User: How does a nanobody hold a surface where greasy side chains sit among charged ones, across a strand, a helix and a loop? The target is an OmpA family protein from Bacillaceae.

Target sequence: MLTTDDEEIKIQLPDEILFDHDKSDLKPDAQDTLNELIQSLETLKEDTVIQINGHTDSTGDDQYNMTLSENRAKAIEAYLRQSEKVNHMQISIHGFGETRPIAPNNTEEGKAKNRRVEIVINPK

Starting nanobody: EVQLVESGGGLVQTGDSLRLSCAASGSSSPPDSMAWFRQAPGKQRELVARVWPGGMTLYADFAKVRFTISRDTAKQTVYLQMSSLRPEDTAVYYCAVYTDSSTYWGQGTQVTVSS

Reply: It has to cover the nonpolar patches while leaving polar groups with partners or water. The starting design approaches mainly through CDR2. All structures and binding outcomes here are computed, not measured. Numbering runs sequentially along each chain, without an antibody scheme, and every mutation is in the binder.

User: What happens with tryptophan 52 to phenylalanine?

Reply: Trp52, in CDR2, rests against target Leu2. The mutation is predicted to impair binding, and no reliable placement emerges for the variant. The smaller ring may cover too little surface. The starting design remains the running best.

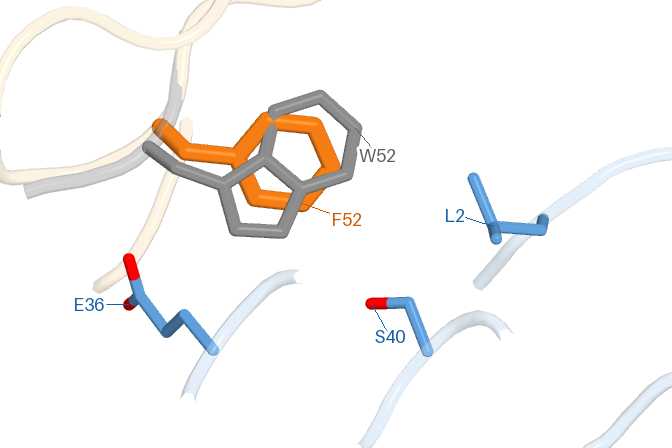
Tryptophan 52 to phenylalanine near target Leu2, Glu36 and Ser40, with the old side chain gray, the new one orange and target residues blue. Dashes in these pictures mark polar contacts in a single prediction; the text counts only contacts that most of the models share.

User: And methionine 56 to valine?

Reply: Met56, also in CDR2, lies between target strand residues Ile11 and Leu13 and helix residues Glu36 and Leu37. Valine is predicted to destabilize the complex, so Met56 stays. The variant's position is uncertain; a short, branched side chain probably lacks methionine's reach.

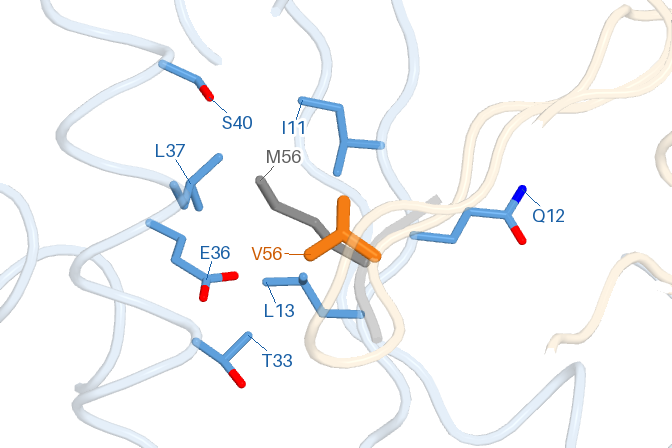
Methionine 56 to valine, with target Ile11, Leu13, Glu36 and Leu37.

User: What about leucine 58 to alanine?

Reply: This CDR2 leucine leans on target Ile9 and Lys10. Alanine is predicted to improve binding greatly, giving a new running best. It only grazes the target, and the nanobody shifts: Trp52 trades target Leu2 for Glu36, and Met56 gains target Thr33. Binder Pro53 loses its Glu36 contact and Gly54 its hydrogen bond to Thr33, while binder Glu46 nears the like-charged target Glu7. Removing bulk plausibly lets the loop settle better overall.

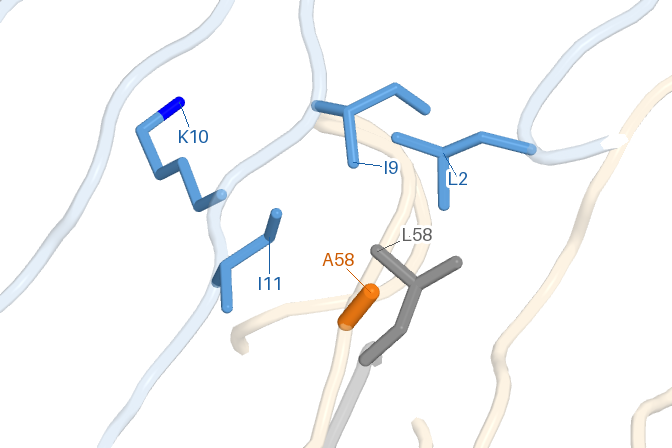
Leucine 58 to alanine, with target Leu2, Ile9, Lys10 and Ile11.

User: How does proline 30 to isoleucine fare?

Reply: Pro30, in CDR1, has no persistent target contact. Predicted binding is essentially unchanged. Isoleucine finds no partner either, which probably explains the indifference, and proline stays.

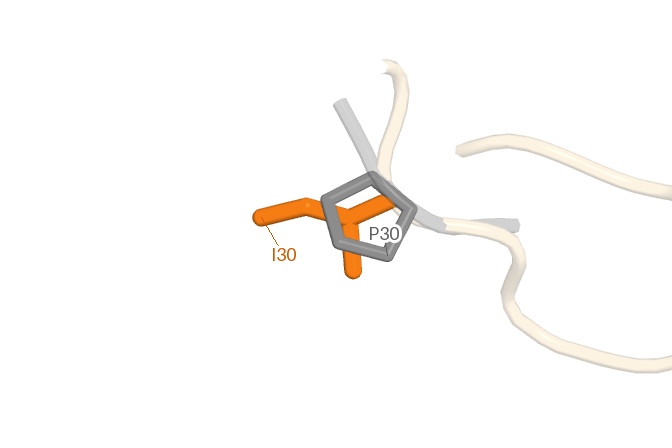
Proline 30 to isoleucine, with no target residue close enough to draw.

User: Suppose aspartate 32 to lysine comes with glycine 54 to serine?

Reply: Asp32, in CDR1, sits near the like-charged target Glu36, and Gly54, in CDR2, brushes target Ile17. Together the mutations are predicted to stabilize the complex, and both enter the running best. Lys32 forms a salt bridge with Glu36, while Ser54 contacts and hydrogen bonds to target Thr33. Relieved repulsion and the added hydrogen bond could each help, but their shares cannot be separated.

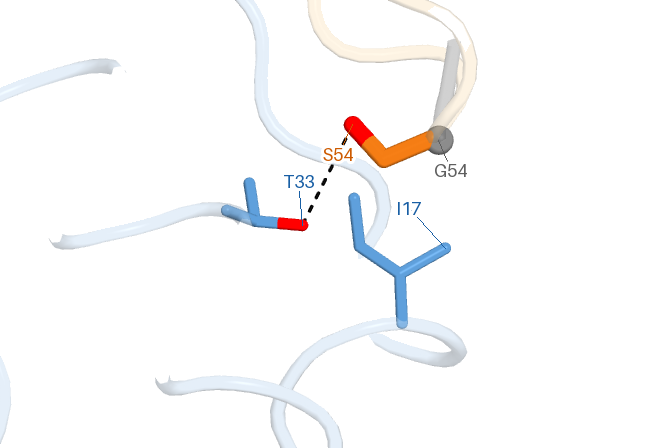
Glycine 54 to serine, with target Ile17 and Thr33.

User: What does arginine 50 to phenylalanine do?

Reply: Arg50, in CDR2, hydrogen bonds to the backbone of target Met1. The prediction is that this mutation impairs binding, so arginine stays. Phe50 meets target Leu2, and binder Trp52 gains target Leu2, Ile11 and Ser40. Those contacts apparently do not make up for losing a long, polar side chain.

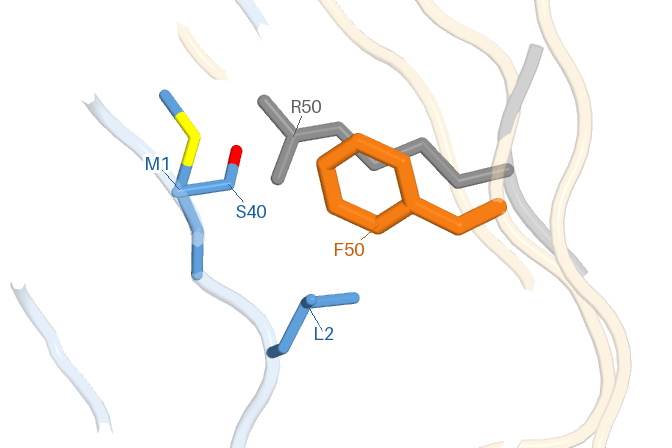
Arginine 50 to phenylalanine, with target Met1, Leu2 and Ser40.

User: And serine 54 to lysine with alanine 58 to glutamine?

Reply: Ser54 hydrogen bonds to target Thr33, and Ala58 lightly meets target Leu2 and the strand. The pair is predicted to destabilize the complex and is dropped. Lys54 lies along target Asp32, Thr33 and Glu36, and Gln58 against target Ile9 and Ile11. The nanobody shifts, separating Met56 from Thr33 and breaking the backbone hydrogen bond from framework Arg45 to target Thr4. Either larger side chain could be displacing it.

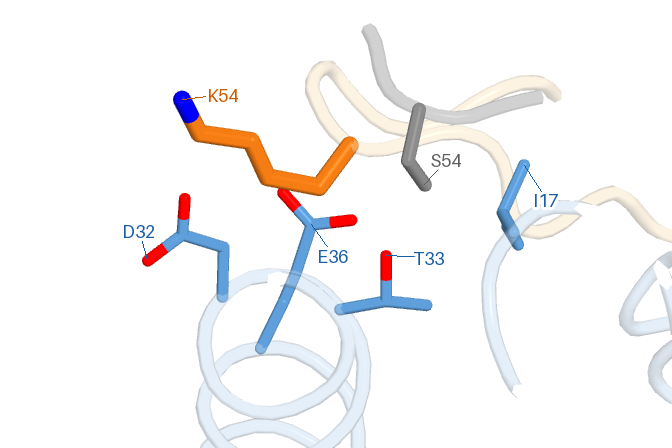
Serine 54 to lysine, with target Ile17, Asp32, Thr33 and Glu36.

User: What about glycine 55 to aspartate?

Reply: Gly55, in CDR2, skims target Gln12 and Pro14. The mutation is predicted to leave binding about the same, and glycine stays. Aspartate makes equally faint contact, so its charge probably remains in water.

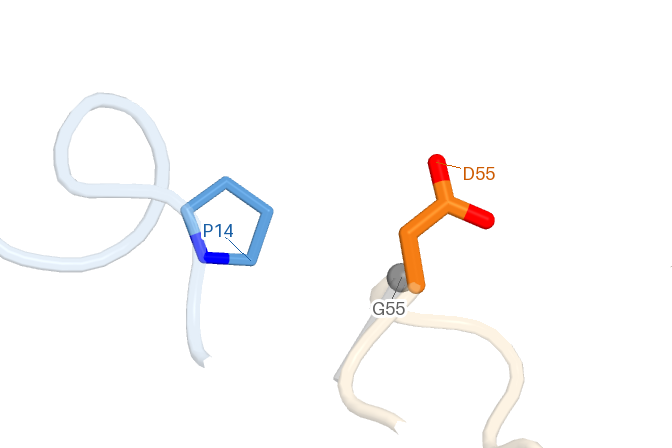
Glycine 55 to aspartate, beside target Pro14.

User: How about methionine 56 to asparagine?

Reply: Met56 now nestles among target Ile11, Leu13, Thr33 and Leu37. Asparagine is predicted to impair binding severely and is not kept. No dependable arrangement results, plausibly because a short polar amide suits this largely nonpolar patch poorly.

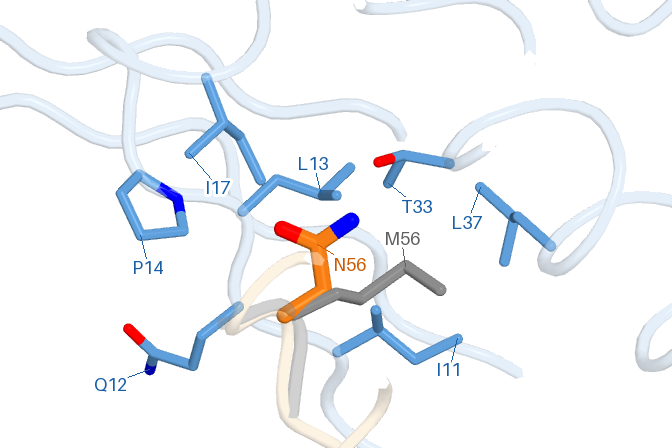
Methionine 56 to asparagine, laid onto the earlier design's pose, with target Ile11, Leu13, Thr33 and Leu37.

User: What if arginine 50 to phenylalanine accompanies methionine 56 to glutamate?

Reply: Arg50 bonds to the target Met1 backbone, and Met56 occupies that same patch. This design is predicted to destabilize the complex greatly and is set aside. Its placement is unresolved. Phe50 was already unfavorable alone, and burying a glutamate would probably add to the cost.

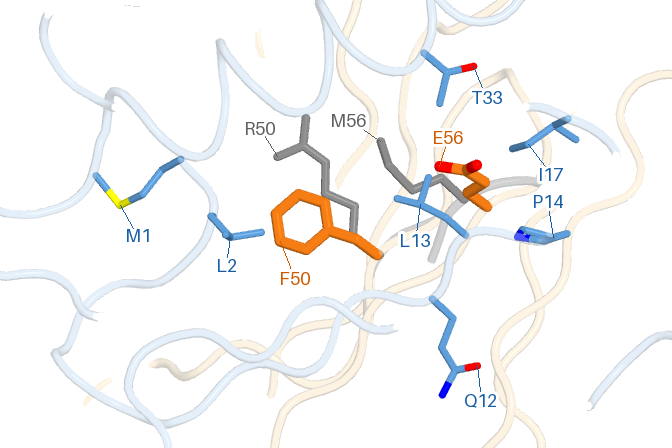
Methionine 56 to glutamate and arginine 50 to phenylalanine, laid onto the earlier design's pose, near target Met1, Leu2, Leu13 and Thr33.

User: And lysine 32 to arginine with tryptophan 52 to phenylalanine?

Reply: Both old residues engage target Glu36, Lys32 by a salt bridge and Trp52 through its ring. The pair is predicted to impair binding sharply, so neither is kept. Arg32 hardly reaches Glu36, although Phe52 still touches it and binder Pro53 joins in. The lost bridge and smaller ring may both contribute; Phe52 was also unfavorable in the starting design.

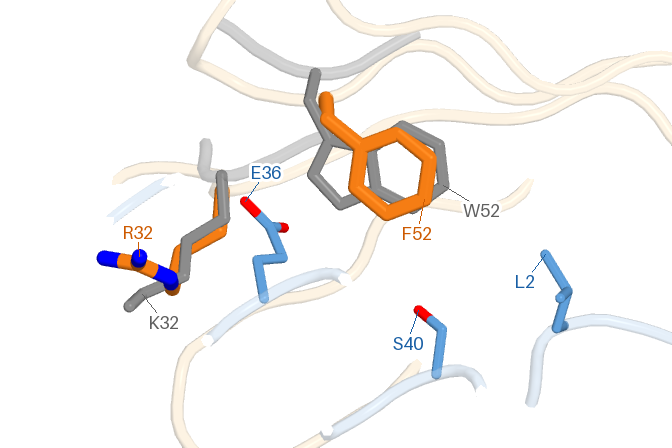
Tryptophan 52 to phenylalanine and lysine 32 to arginine, with target Leu2, Glu36 and Ser40.

User: What comes of arginine 50 to valine with threonine 57 to phenylalanine?

Reply: Arg50 bonds to target Met1, while Thr57, in CDR2, pairs backbone to backbone with target Gln12. The combination is predicted to destabilize the complex, leaving the running best as it is. Phe57 keeps that pairing and adds side-chain contact, but Val50 has no lasting partner. Binder Trp52 gains target Ile11 and Ser40, while binder Arg45 and Tyr59 lose backbone hydrogen bonds to target Thr4 and Lys10. Those losses may matter, though neither mutation is isolated.

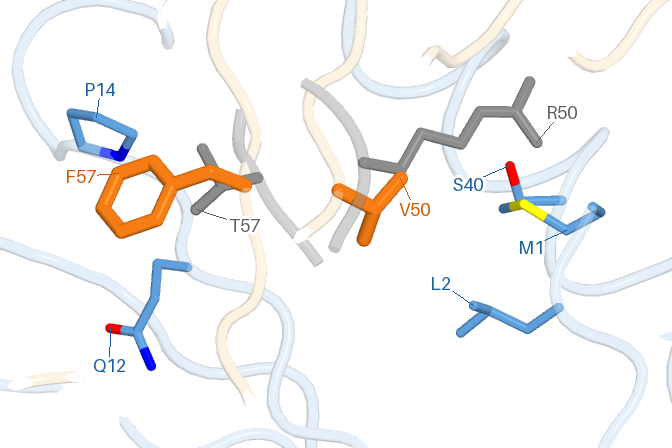
Threonine 57 to phenylalanine and arginine 50 to valine, with target Met1, Leu2, Gln12, Pro14 and Ser40.

User: What about methionine 56 to alanine?

Reply: Met56 spans the patch between target Ile11, Leu13, Thr33 and Leu37. Alanine is predicted to impair binding greatly, so methionine stays. The variant has no well-defined position. As with valine, being nonpolar seems insufficient without length.

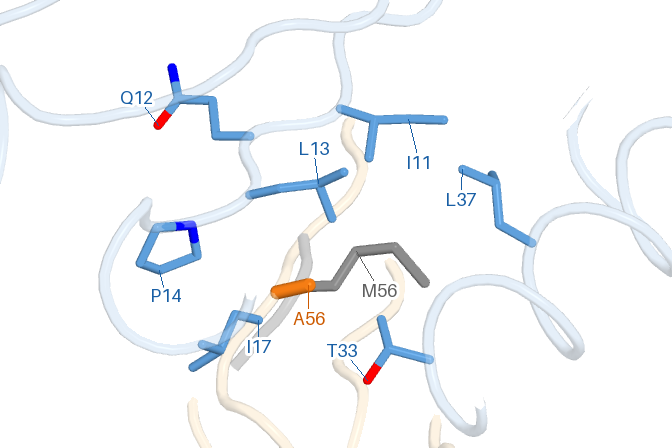
Methionine 56 to alanine, with target Ile11, Leu13, Thr33 and Leu37.

User: And tyrosine 59 to tryptophan?

Reply: Tyr59, in CDR2, makes a backbone-to-backbone hydrogen bond with target Lys10. Tryptophan is predicted to improve binding and joins the running best. That bond persists, while binder Arg50 loses its bond to target Met1. The contacts do not explain the gain.

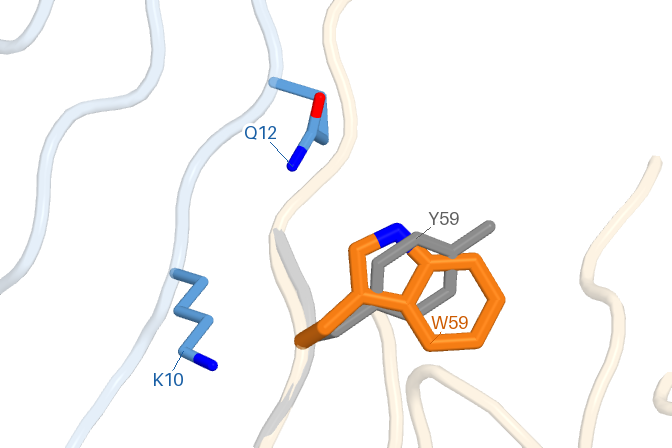
Tyrosine 59 to tryptophan, with target Lys10 and Gln12.

User: How does arginine 50 to serine compare?

Reply: Arg50 now only brushes target Met1, Leu2 and Ser40. Serine is predicted to destabilize the complex and is not adopted. It hydrogen bonds to the Met1 backbone, and framework Phe37 gains contact with Met1, but binder Arg45 loses target Thr4. A bond to Met1 therefore seems not to be arginine's main contribution.

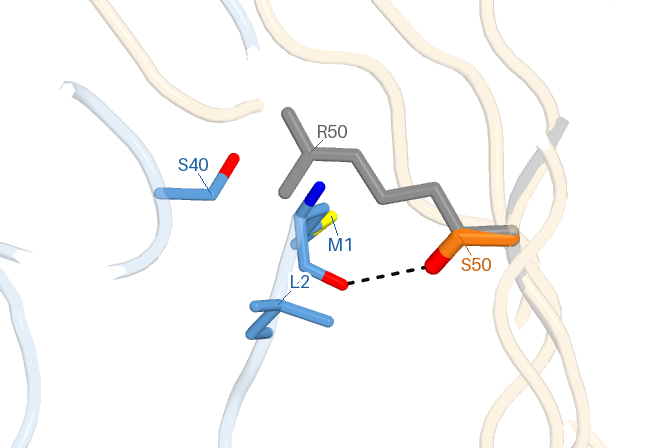
Arginine 50 to serine, with target Met1, Leu2 and Ser40.

User: And arginine 50 to isoleucine?

Reply: Replacing the same lightly engaged arginine is predicted to impair binding severely, so it stays. Ile50 just grazes target Leu2, and binder Ala58 gains target Ile11. The binder's Lys32 salt bridge to Glu36 and Arg45 bond to Thr4 both disappear, suggesting a disturbance well beyond the mutated site.

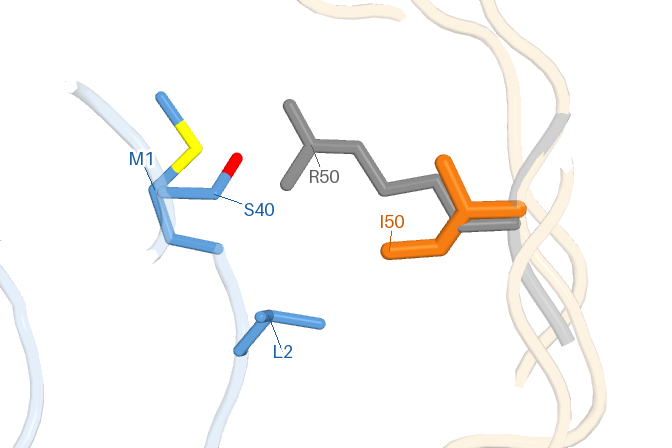
Arginine 50 to isoleucine, with target Met1, Leu2 and Ser40.

User: What happens with lysine 32 to tyrosine?

Reply: Lys32 lies against target Glu36 and forms a salt bridge with it. Predicted binding hardly changes, and lysine stays. Tyrosine has no sustained target contact, so the bridge appears dispensable. The earlier paired gain may owe more to removing aspartate or adding Ser54.

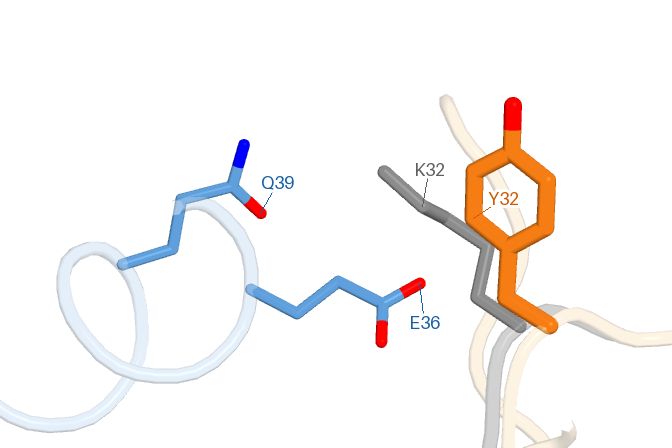
Lysine 32 to tyrosine, with target Glu36 and Gln39.

User: What about arginine 50 to tyrosine?

Reply: Arg50 sits lightly against target Met1, Leu2 and Ser40. Tyrosine is predicted to destabilize the complex greatly and is not kept. It touches Met1 and Leu2 and bonds to the Met1 backbone, while binder Trp52 gains target Leu2, Ile11 and Ser40. However, binder Lys32 loses its salt bridge, Arg45 its bond to Thr4, and Lys64 its contact with target Lys10. The local gains seem to come at the expense of the wider fit.

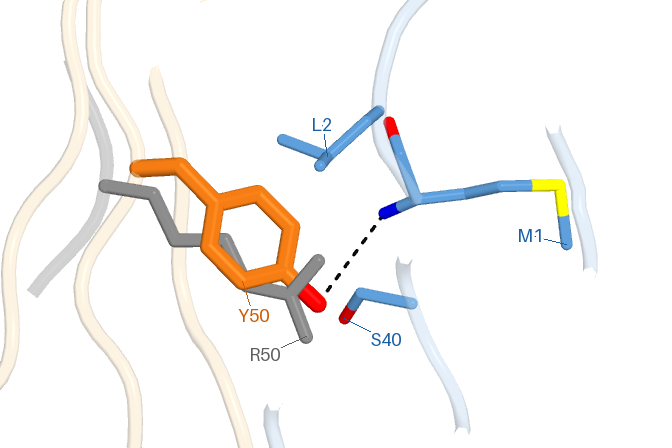
Arginine 50 to tyrosine, with target Met1, Leu2 and Ser40.

User: Which design is best overall?

Reply: The one combining leucine 58 to alanine, aspartate 32 to lysine, glycine 54 to serine and tyrosine 59 to tryptophan. It is predicted to improve binding greatly over the start, with a confidently modelled interface.

Final nanobody: EVQLVESGGGLVQTGDSLRLSCAASGSSSPPKSMAWFRQAPGKQRELVARVWPSGMTAWADFAKVRFTISRDTAKQTVYLQMSSLRPEDTAVYYCAVYTDSSTYWGQGTQVTVSS

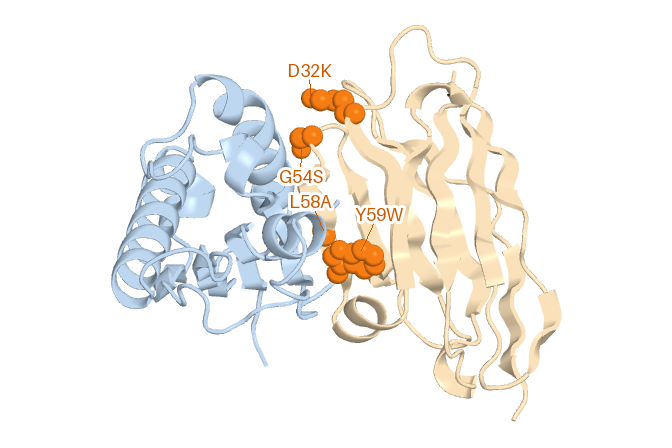
The whole final complex, with the target pale blue, the binder pale orange and side chains that differ from the start as orange spheres.

User: So what does this target want from a binder?

Reply: The predictions favor a long, flexible, nonpolar side chain at binder position 56, with methionine reaching target Ile11, Leu13, Thr33 and Leu37. Binder positions 57 and 59 pair through their backbones with target Gln12 and Lys10, with tryptophan preferred to tyrosine at 59 and a small alanine between them. Along the target helix, the favored arrangement has Trp52 against Glu36, Ser54 against Thr33, and lysine or tyrosine at 32. Arginine beats every replacement tried at 50, although its sparse contacts do not show why.

Around this core, binder Arg45 and Tyr98 hydrogen bond to target Thr4 and Met1, Leu47 covers target Ile9, and Asp61 and Lys64 form salt bridges with target Lys10 and Glu118; none of these was mutated. The predictions argue against short or polar residues at 56, bulk at 58, a smaller ring at 52 and probably negative charge beside Glu36. They also discourage adding local contacts that unsettle the rest of the interface.